The most distinctive residue of this site is the glycine that ends the chain, which in ThiS proteins carries sulfur for thiamine synthesis. Our target is ThiS from Desulfobacteraceae, and our binder is an antibody Fv.

Target: MIIVDGRDYPWREGMTVAELINKIDGRGHCAVVRLNDRTISRPHFESTLVPDHAKIFLLPMIAGG

Starting design: VH: QVQLVQSGAEVKKPGSSVKVSCKASGGSIYRYAISWVRQAPGQGLEWMGWIIRFYEFENYAQKFQGRVIITADESSNTAYMELNSLKSEDTAVYYCAKEKVLGDDYDDDDDDDNIGIWGQGTMVTVSS VL: DIVLTQTPLSLPVSLGDQASISCRSSQSLVDSDGDTFLHWYLQKPGQSPKLLIYKVSDRFSGVPDRFSGSGSGTDFTLKISRVEAEDLGVYFCSQTGILTPVTFGAGTKLELK

Here is the predicted structure of the unmutated complex.
């Protein structure tokens, strides 16, 4: 199990950050992923593996203030 | 309507610290980015950093990295900016601003009315 | 950091004039999703900045339709079709990104001739 935006999700050996985003964020607004203490940008989504028990946040873009 | 109310003006000595508060009313700060921006007298706007409490995410401008701490307390609906090791060039008006995070699954009625809200500003004067 | 260059820095006008303010970025602001996070603010004398336009062309709630934004890539423009007294002040462009610093243009002072 992993935690994504405070919710439990099933984990699979070999899961990438890109695969996780495709399953969860159909709107395509995720620009940055917090993976435990690491910050993963979009060019690295496909090459970054998600470890079991990871704490993950999917950060969307900010529209300005 | 959402308002951001900041703490009052402060006069500080060089080498000291200041902590400015930014209390939101009429809406939660939890899922929004709270930015801190300063404006020295007669100067433009300088972004210091932001916090998004829900994502446990803070980002700071490199200029302030190591001197600034931005926090948020959900229970009091208040954000804070602490600037350490103050210098005379830190004399400025300090603003907080509530920004909308796009792609948020949480719909609500206040999206249209409450993004882009800035506090009234807090004058911090650093003098010897 | 992304540098935003505004021109002009001072724009004298008469009430009822059209006004046009340019903001040029040091690099393209197009996100991978095709969105461009370029925003415009007005700061009136003695007040905090207020959002006018976000994402190049989207007017913030309550902003009159005499304000319009346009542009793409590195070149952006704010236009005011008929300047009114309440439009006077300093206009800033800004760009946002989640991992990169937020930056502002130096400002354009819209003032009476």
């Amino acid at each position: 199990m992993i935690i994504v935006d405070g919710r439990d999700y099933p984990w699979r050996e070999g899961m990438t950050v890109a695969e996780l985003i495709n399953k969860i964020d159909g709107r395509g607004h995720c620009a940055v992923v917090r993976l435990n203490d690491r910050t993963i940008s979009r060019p690295h989504f496909e090459s970054t593996l998600v470890p079991d028990h990871a704490k993950i946040f999917l950060l969307p873009m900010i529209a300005g203030g | 309507q959402v308002q951001l109310v900041q703490s009052g003006a402060e006069v500080k000595k060089p080498g000291s610290s200041v902590k400015v508060s930014c209390k939101a009313s009429g809406g939660s700060i939890y899922r929004y980015a709270i930015s801190w921006v300063r404006q020295a007298p007669g100067q433009g706007l300088e972004w210091m950093g932001w916090i998004i409490r829900f994502y446990e995410f803070e980002n700071y401008a490199q200029k302030f990295q190591g001197r600034v701490i931005i926090t948020a307390d959900e229970s009091s609906n208040t954000a804070y900016m602490e600037l350490n090791s103050l210098k005379s060039e830190d004399t400025a008006v300090y603003y907080c601003a509530k920004e909308k995070v796009l792609g948020d699954d949480y719909d609500d009625d206040d999206d249209d009315d409450n993004i882009g809200i800035w506090g009234q500003g807090t004058m911090v004067t650093v003098s010897s | 950091d992304i540098v935003l260059t505004q021109t002009p820095l001072s724009l004298p006008v008469s009430l009822g004039d059209q006004a046009s303010i340019s903001c040029r970025s040091s690099q393209s602001l197009v996100d991978s999703d095709g969105d461009t996070f370029l925003h415009w603010y007005l700061q009136k004398p003695g007040q905090s900045p207020k959002l006018l336009i976000y994402k190049v062309s989207d007017r913030f709630s309550g902003v009159p339709d005499r304000f319009s934004g346009s542009g793409s890539g590195t070149d952006f423009t704010l236009k005011i079709s008929r300047v009114e007294a309440e439009d006077l002040g300093v206009y800033f462009c800004s760009q946002t990104g989640i991992l990169t610093p937020v930056t502002f243009g130096a400002g354009t002072k819209l003032e009476l001739k």

All structures and binding effects described here are computed, not measured. Binder residues are marked HC (heavy chain) or LC (light chain) and numbered sequentially along each chain. Each step modifies the parent sequence, meaning the best design so far. The starting design has no reliably predicted binding mode.

## Step 1: HC 57, 101, 103, 104

What HC F57M, V101I, G103F and D104G do, basically, is reduce predicted binding. The first lies in CDR-H2; the others make CDR-H3 more hydrophobic. Neither parent nor variant docks convincingly, so contacts cannot explain the result.

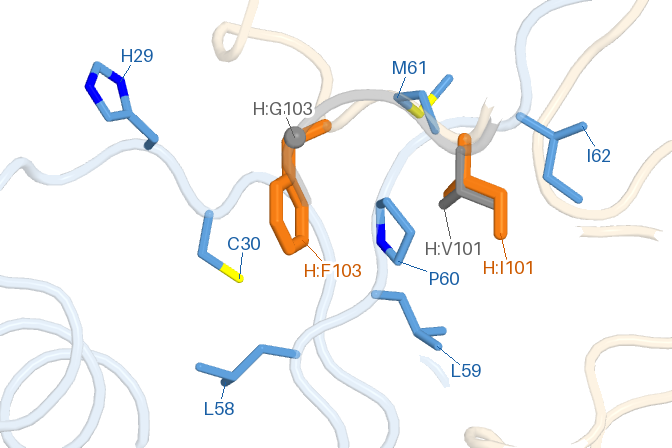
HC G103F and V101I near target H29 and L58 to I62, with the parent overlaid on the variant's pose: old side chains gray, new ones orange, target blue. Each close-up shows one of several predicted models, with close polar atoms joined by dashes; the description keeps to bonds found in a majority of the models.

## Step 2: HC 55, 116; LC 31

Relative to the parent sequence, HC Y55D, HC G116R and LC D31Q seem to disfavor complex formation in the model. They alter charges in CDR-H2, CDR-H3 and CDR-L1 respectively, but the binder's placement remains uncertain.

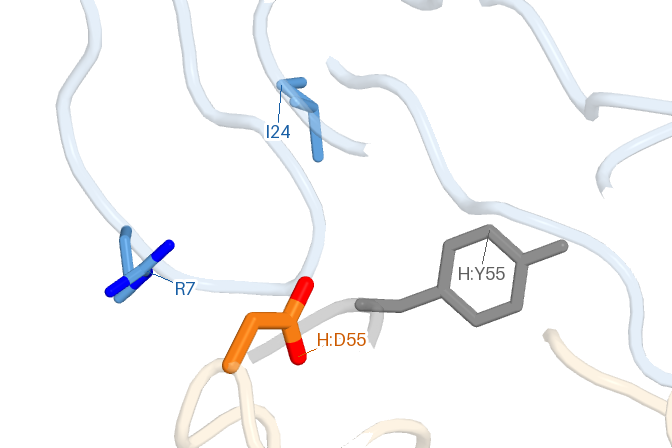
HC Y55D near target R7 and I24, with the parent overlaid on the variant's pose.

## Step 3: HC 56, 102; LC 37

HC E56S, HC L102F and LC F37H, applied together, yield a looser predicted binder. CDR-H2 loses an acid, CDR-H3 gains a ring and CDR-L1 becomes more polar. Again, we have no dependable contacts to interpret.

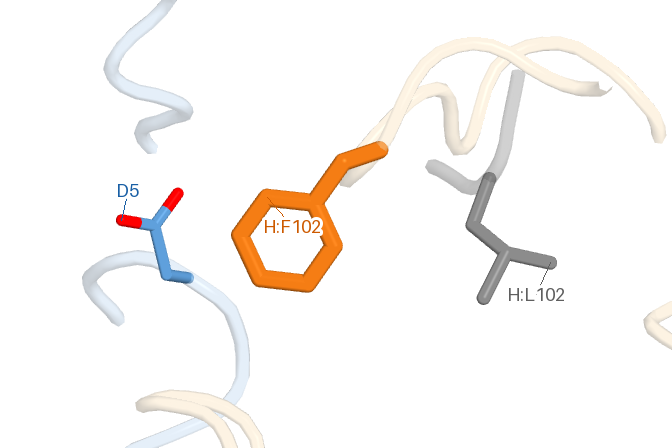
HC L102F near target D5, with the parent overlaid on the variant's pose.

## Step 4: HC 99, 101, 103

Predicted binding strength for the HC E99L, V101K and G103Y variant seems lower than for the parent sequence. CDR-H3 gives up an acid and acquires a lysine and a ring, without settling on the target. We keep the starting design.

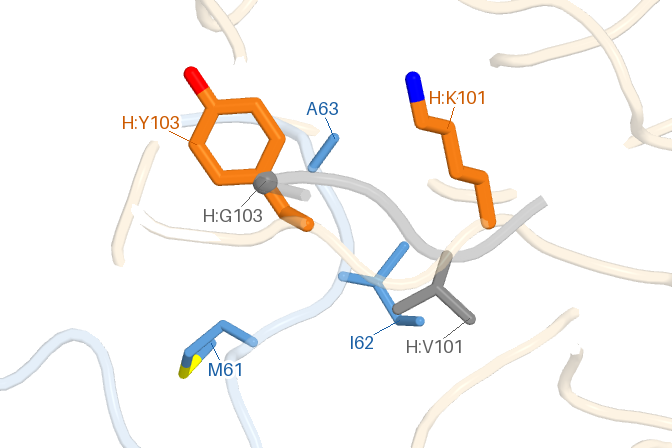
HC G103Y and V101K near target M61, I62 and A63, with the parent overlaid on the variant's pose.

## Step 5: HC 99, 103; LC 98

The likely effect of HC E99L, HC G103Y and LC I98L is that predicted binding gets stronger. A defined complex now appears. HC L99 lies against I62, G64 and G65 of the target's tail, and HC Y103 meets target H29. In CDR-L3, LC L98 touches target V32, L59 and I62.

Leucine plausibly suits these nonpolar partners better than glutamate does. Yet step 4 has both HC replacements too, so the difference comes from adding LC I98L, omitting HC V101K, or both. This variant becomes the parent sequence.

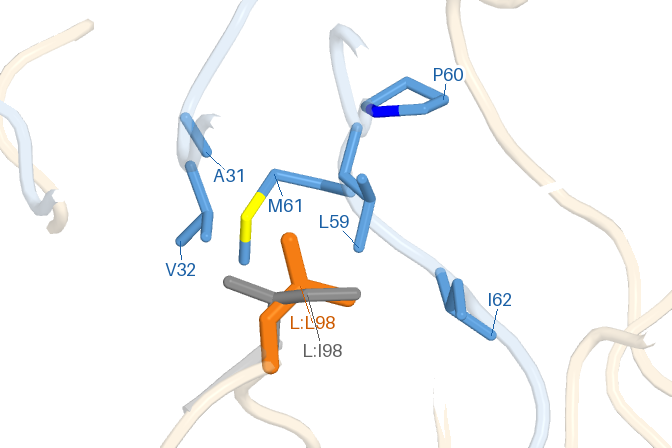
LC I98L near target V32, L59 and I62.

## Step 6: HC 102; LC 33, 96

What HC L102A, LC D33L and LC T96N do is sharply reduce predicted binding. In the parent, HC L102 contacts target M61 and A63 and forms a backbone hydrogen bond with M61. LC D33 makes a salt bridge with target R42, and LC T96 hydrogen-bonds to the target's I62 backbone. The variant cannot be placed reliably, and we cannot single out a cause.

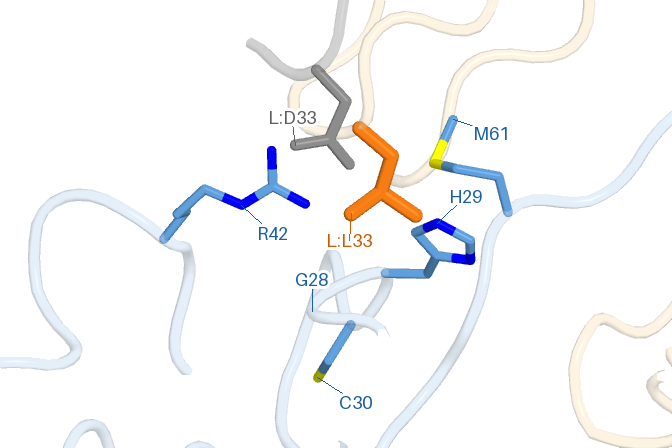
LC D33L near target H29, R42 and M61, with the variant overlaid on the parent's pose.

## Step 7: HC 56, 101, 106; LC 54

Relative to the parent sequence, HC E56D, V101L and Y106K with LC Y54Q seem to disfavor the modelled complex, whose geometry becomes uncertain. In the parent, HC E56 pairs with target K55, HC V101 touches target P60, HC Y106 rests on target D5 and R7, and framework LC Y54 covers target A63. Losing two rings and shortening an acid may each matter.

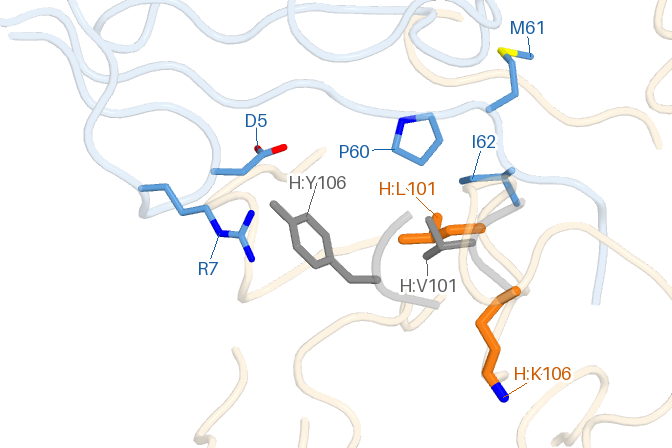
HC V101L and Y106K near target D5, R7 and P60.

## Step 8: HC 56, 57, 103

HC E56D, F57Y and Y103W yield a looser predicted binder with no dependable placement. The parent's HC F57 lies against target R34 and L59, and HC Y103 against target H29. The replacements look conservative, but aspartate may struggle to reach target K55, and the enlarged rings may not fit.

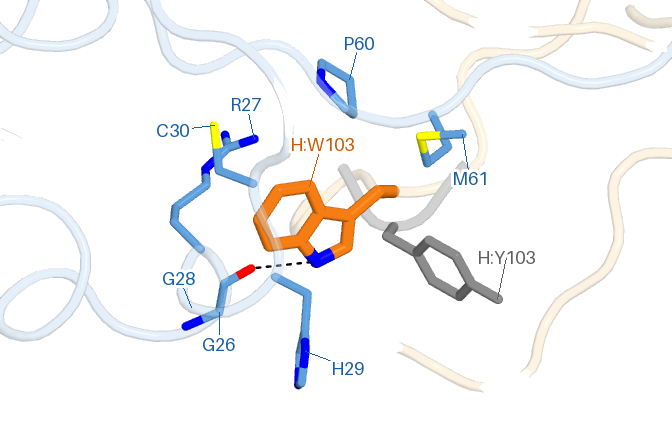
HC Y103W near target R27, H29 and M61.

## Step 9: HC 104, 106; LC 98

Computed binding strength for the HC D104S, HC Y106P and LC L98F variant seems lower than for the parent sequence, and the docking turns unreliable. HC D104 only grazes target P60, so the other replacements are likelier causes. Proline removes the ring from target D5 and R7, while phenylalanine may crowd target V32, L59 and I62.

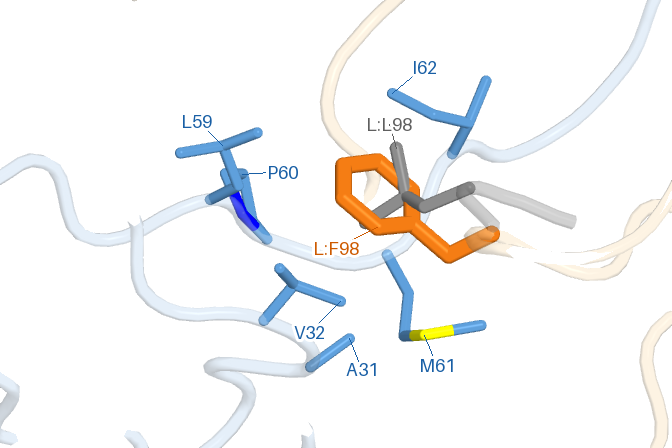
LC L98F near target V32, L59 and I62.

## Step 10: HC 55; LC 37, 96

The likely effect of HC Y55E, LC F37Y and LC T96P is that predicted binding gets much weaker, with no clear binding mode. The parent's HC Y55 covers target F57, L59 and P60, presumably poor company for a charge. LC F37 touches target M61, and proline at LC 96 cannot donate threonine's hydrogen bond to the target's I62 backbone.

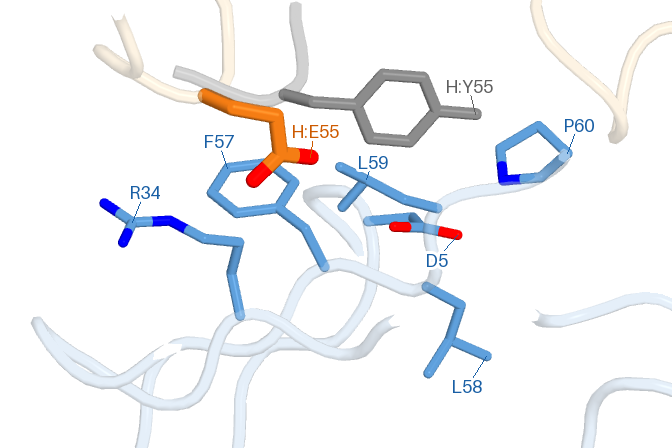
HC Y55E near target F57, L59 and P60, with the variant overlaid on the parent's pose.

## Step 11: HC 54, 102; LC 33

What HC F54M, HC L102F and LC D33T do is greatly reduce predicted binding, leaving the arrangement unresolved. The ring contacting target D5 goes, as does the acid paired with target R42. Phenylalanine at HC 102 may be too bulky where the binder's backbone meets target M61, though nothing isolates it.

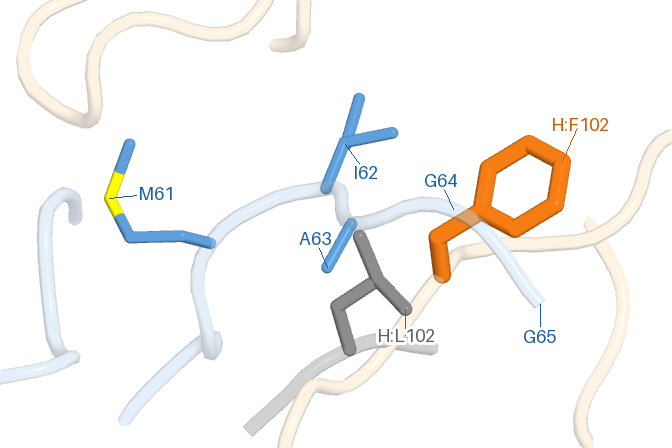
HC L102F beside target residues M61 to G65.

## Step 12: HC 56, 100, 106; LC 32

Relative to the parent sequence, HC E56S, K100R and Y106W with LC S32H seem to strongly disfavor the predicted complex, which loses its defined geometry. Serine cannot keep the salt bridge to target K55, and histidine displaces a serine hydrogen-bonded to target R42. Tryptophan adds bulk beside target D5 and R7. HC K100 bonds to target A63 backbone to backbone, which arginine could also do.

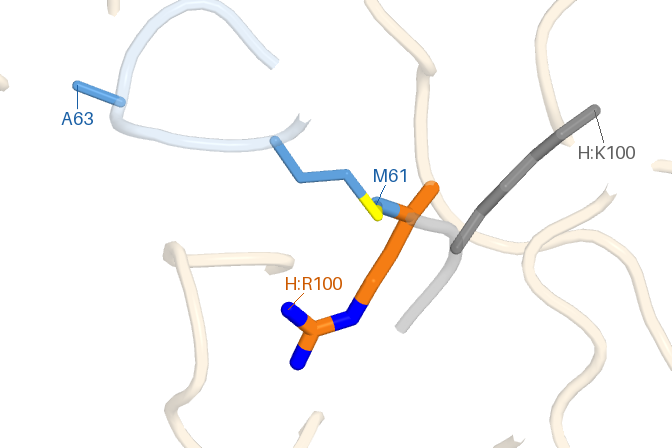
HC K100R near target M61 and A63.

## Step 13: HC 52, 101, 107; LC 96

HC I52L, V101L and D107E with LC T96N yield a much tighter predicted binder. LC N96 keeps threonine's hydrogen bond to the target's I62 backbone and adds one to G64, plausibly because an amide offers more bonding options. HC L52 touches target P60 as well as I62, HC L101 stays on P60, and HC 107 has no persistent contact before or after. LC F37 gains target I62, while LC Y41 stops packing against target G64 and G65.

LC T96N and HC V101L also occur in the weaker variants of steps 6 and 7, so credit belongs to the combination. All four replacements carry forward.

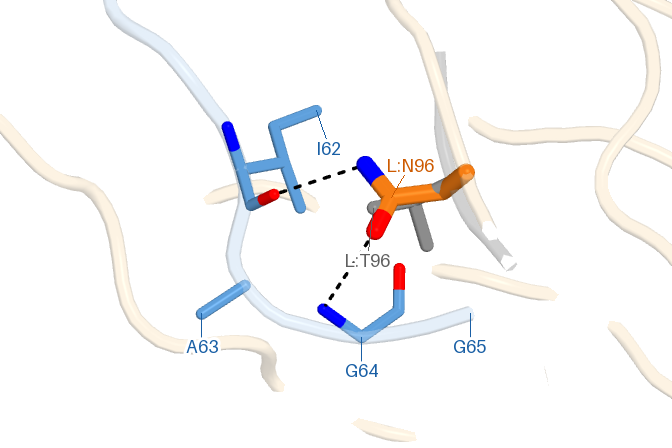
LC T96N beside target residues I62 to G65.

## Step 14: HC 102, 116; LC 33

Predicted binding strength for the HC L102A, HC G116A and LC D33L variant seems higher than for the parent sequence. LC L33 trades the salt bridge with target R42 for packing against target H29, C30, A31, R42 and M61. HC A102 retains the backbone bond to target M61 and now touches I62 in place of A63. HC 116 still has no lasting contact. HC L52 loses its contacts, and HC D105 no longer sits close to the like-charged target D5.

This becomes the parent sequence. Notice that it contains all three replacements from step 6: their effect apparently depends on the surrounding residues.

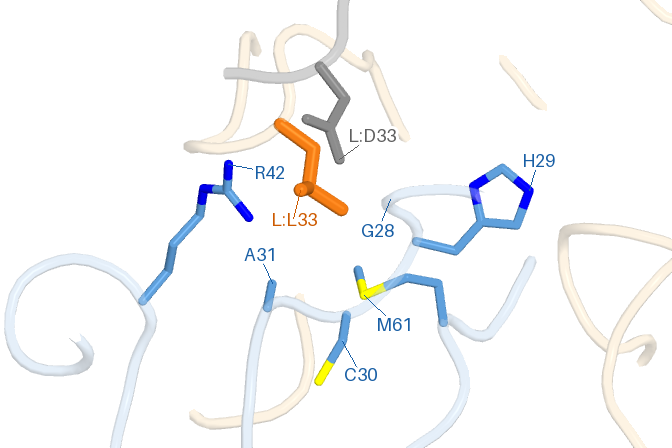
LC D33L near target H29, C30, A31, R42 and M61.

## Step 15: HC 57; LC 96, 98

The likely effect of HC F57L, LC N96Y and LC L98G is that predicted binding gets far weaker, and no trustworthy complex remains. Glycine removes the side chain touching target V32, L59, M61 and I62. Tyrosine probably cannot reproduce asparagine's bonds to the tail, and the ring contacting target L59 goes too. We keep the parent sequence.

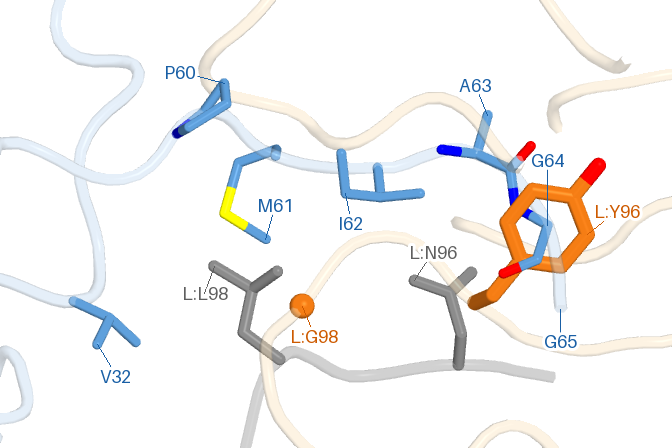
LC L98G and N96Y near target V32, I62 and G64, with the variant overlaid on the parent's pose.

## What the target asks of a binder

The best design comes from step 14, with a confidently modelled interface and far better predicted binding than the start. It carries HC I52L, E99L, V101L, L102A, G103Y, D107E and G116A, and LC D33L, T96N and I98L.

Final design: VH: QVQLVQSGAEVKKPGSSVKVSCKASGGSIYRYAISWVRQAPGQGLEWMGWILRFYEFENYAQKFQGRVIITADESSNTAYMELNSLKSEDTAVYYCAKLKLAYDDYEDDDDDDNIAIWGQGTMVTVSS VL: DIVLTQTPLSLPVSLGDQASISCRSSQSLVDSLGDTFLHWYLQKPGQSPKLLIYKVSDRFSGVPDRFSGSGSGTDFTLKISRVEAEDLGVYFCSQNGLLTPVTFGAGTKLELK

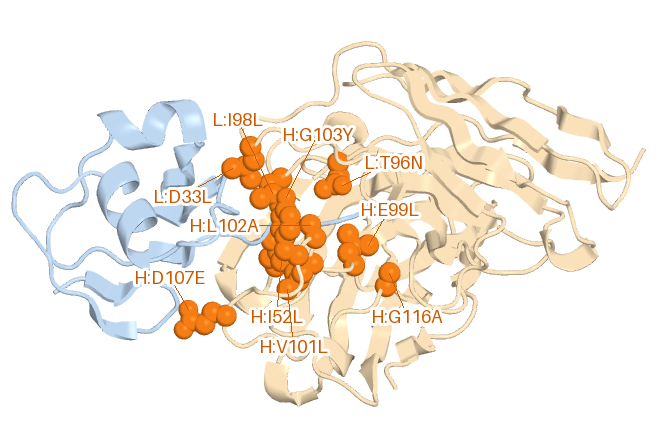
The whole final complex, target pale blue and binder pale orange, with side chains that differ from the start as orange spheres.

The predictions favor gripping the target's tail, M61 to G65, through its backbone. HC K100 and A102 pair with it backbone to backbone, while polar side chains at HC S35 and LC H39, Y41 and N96 supply further hydrogen bonds.

They also favor nonpolar cover for target V32 and L59 to I62: leucines at HC 99, HC 101, LC 33 and LC 98, and rings at HC W50, Y55, F57 and LC F37. HC Y103 and Y106 meet target H29. At the edges, acids complement basic residues: HC E56 pairs with target K55, HC D105 with target R27, and HC E107 and D108 with target R7.

The modelled results argue against adding charge at HC 55 or 101, enlarging the residue at HC 102 to phenylalanine, shortening HC E56, placing proline or tyrosine at LC 96, and replacing LC L98 with glycine or phenylalanine. Because every step combines replacements, each of these cautions is an inference.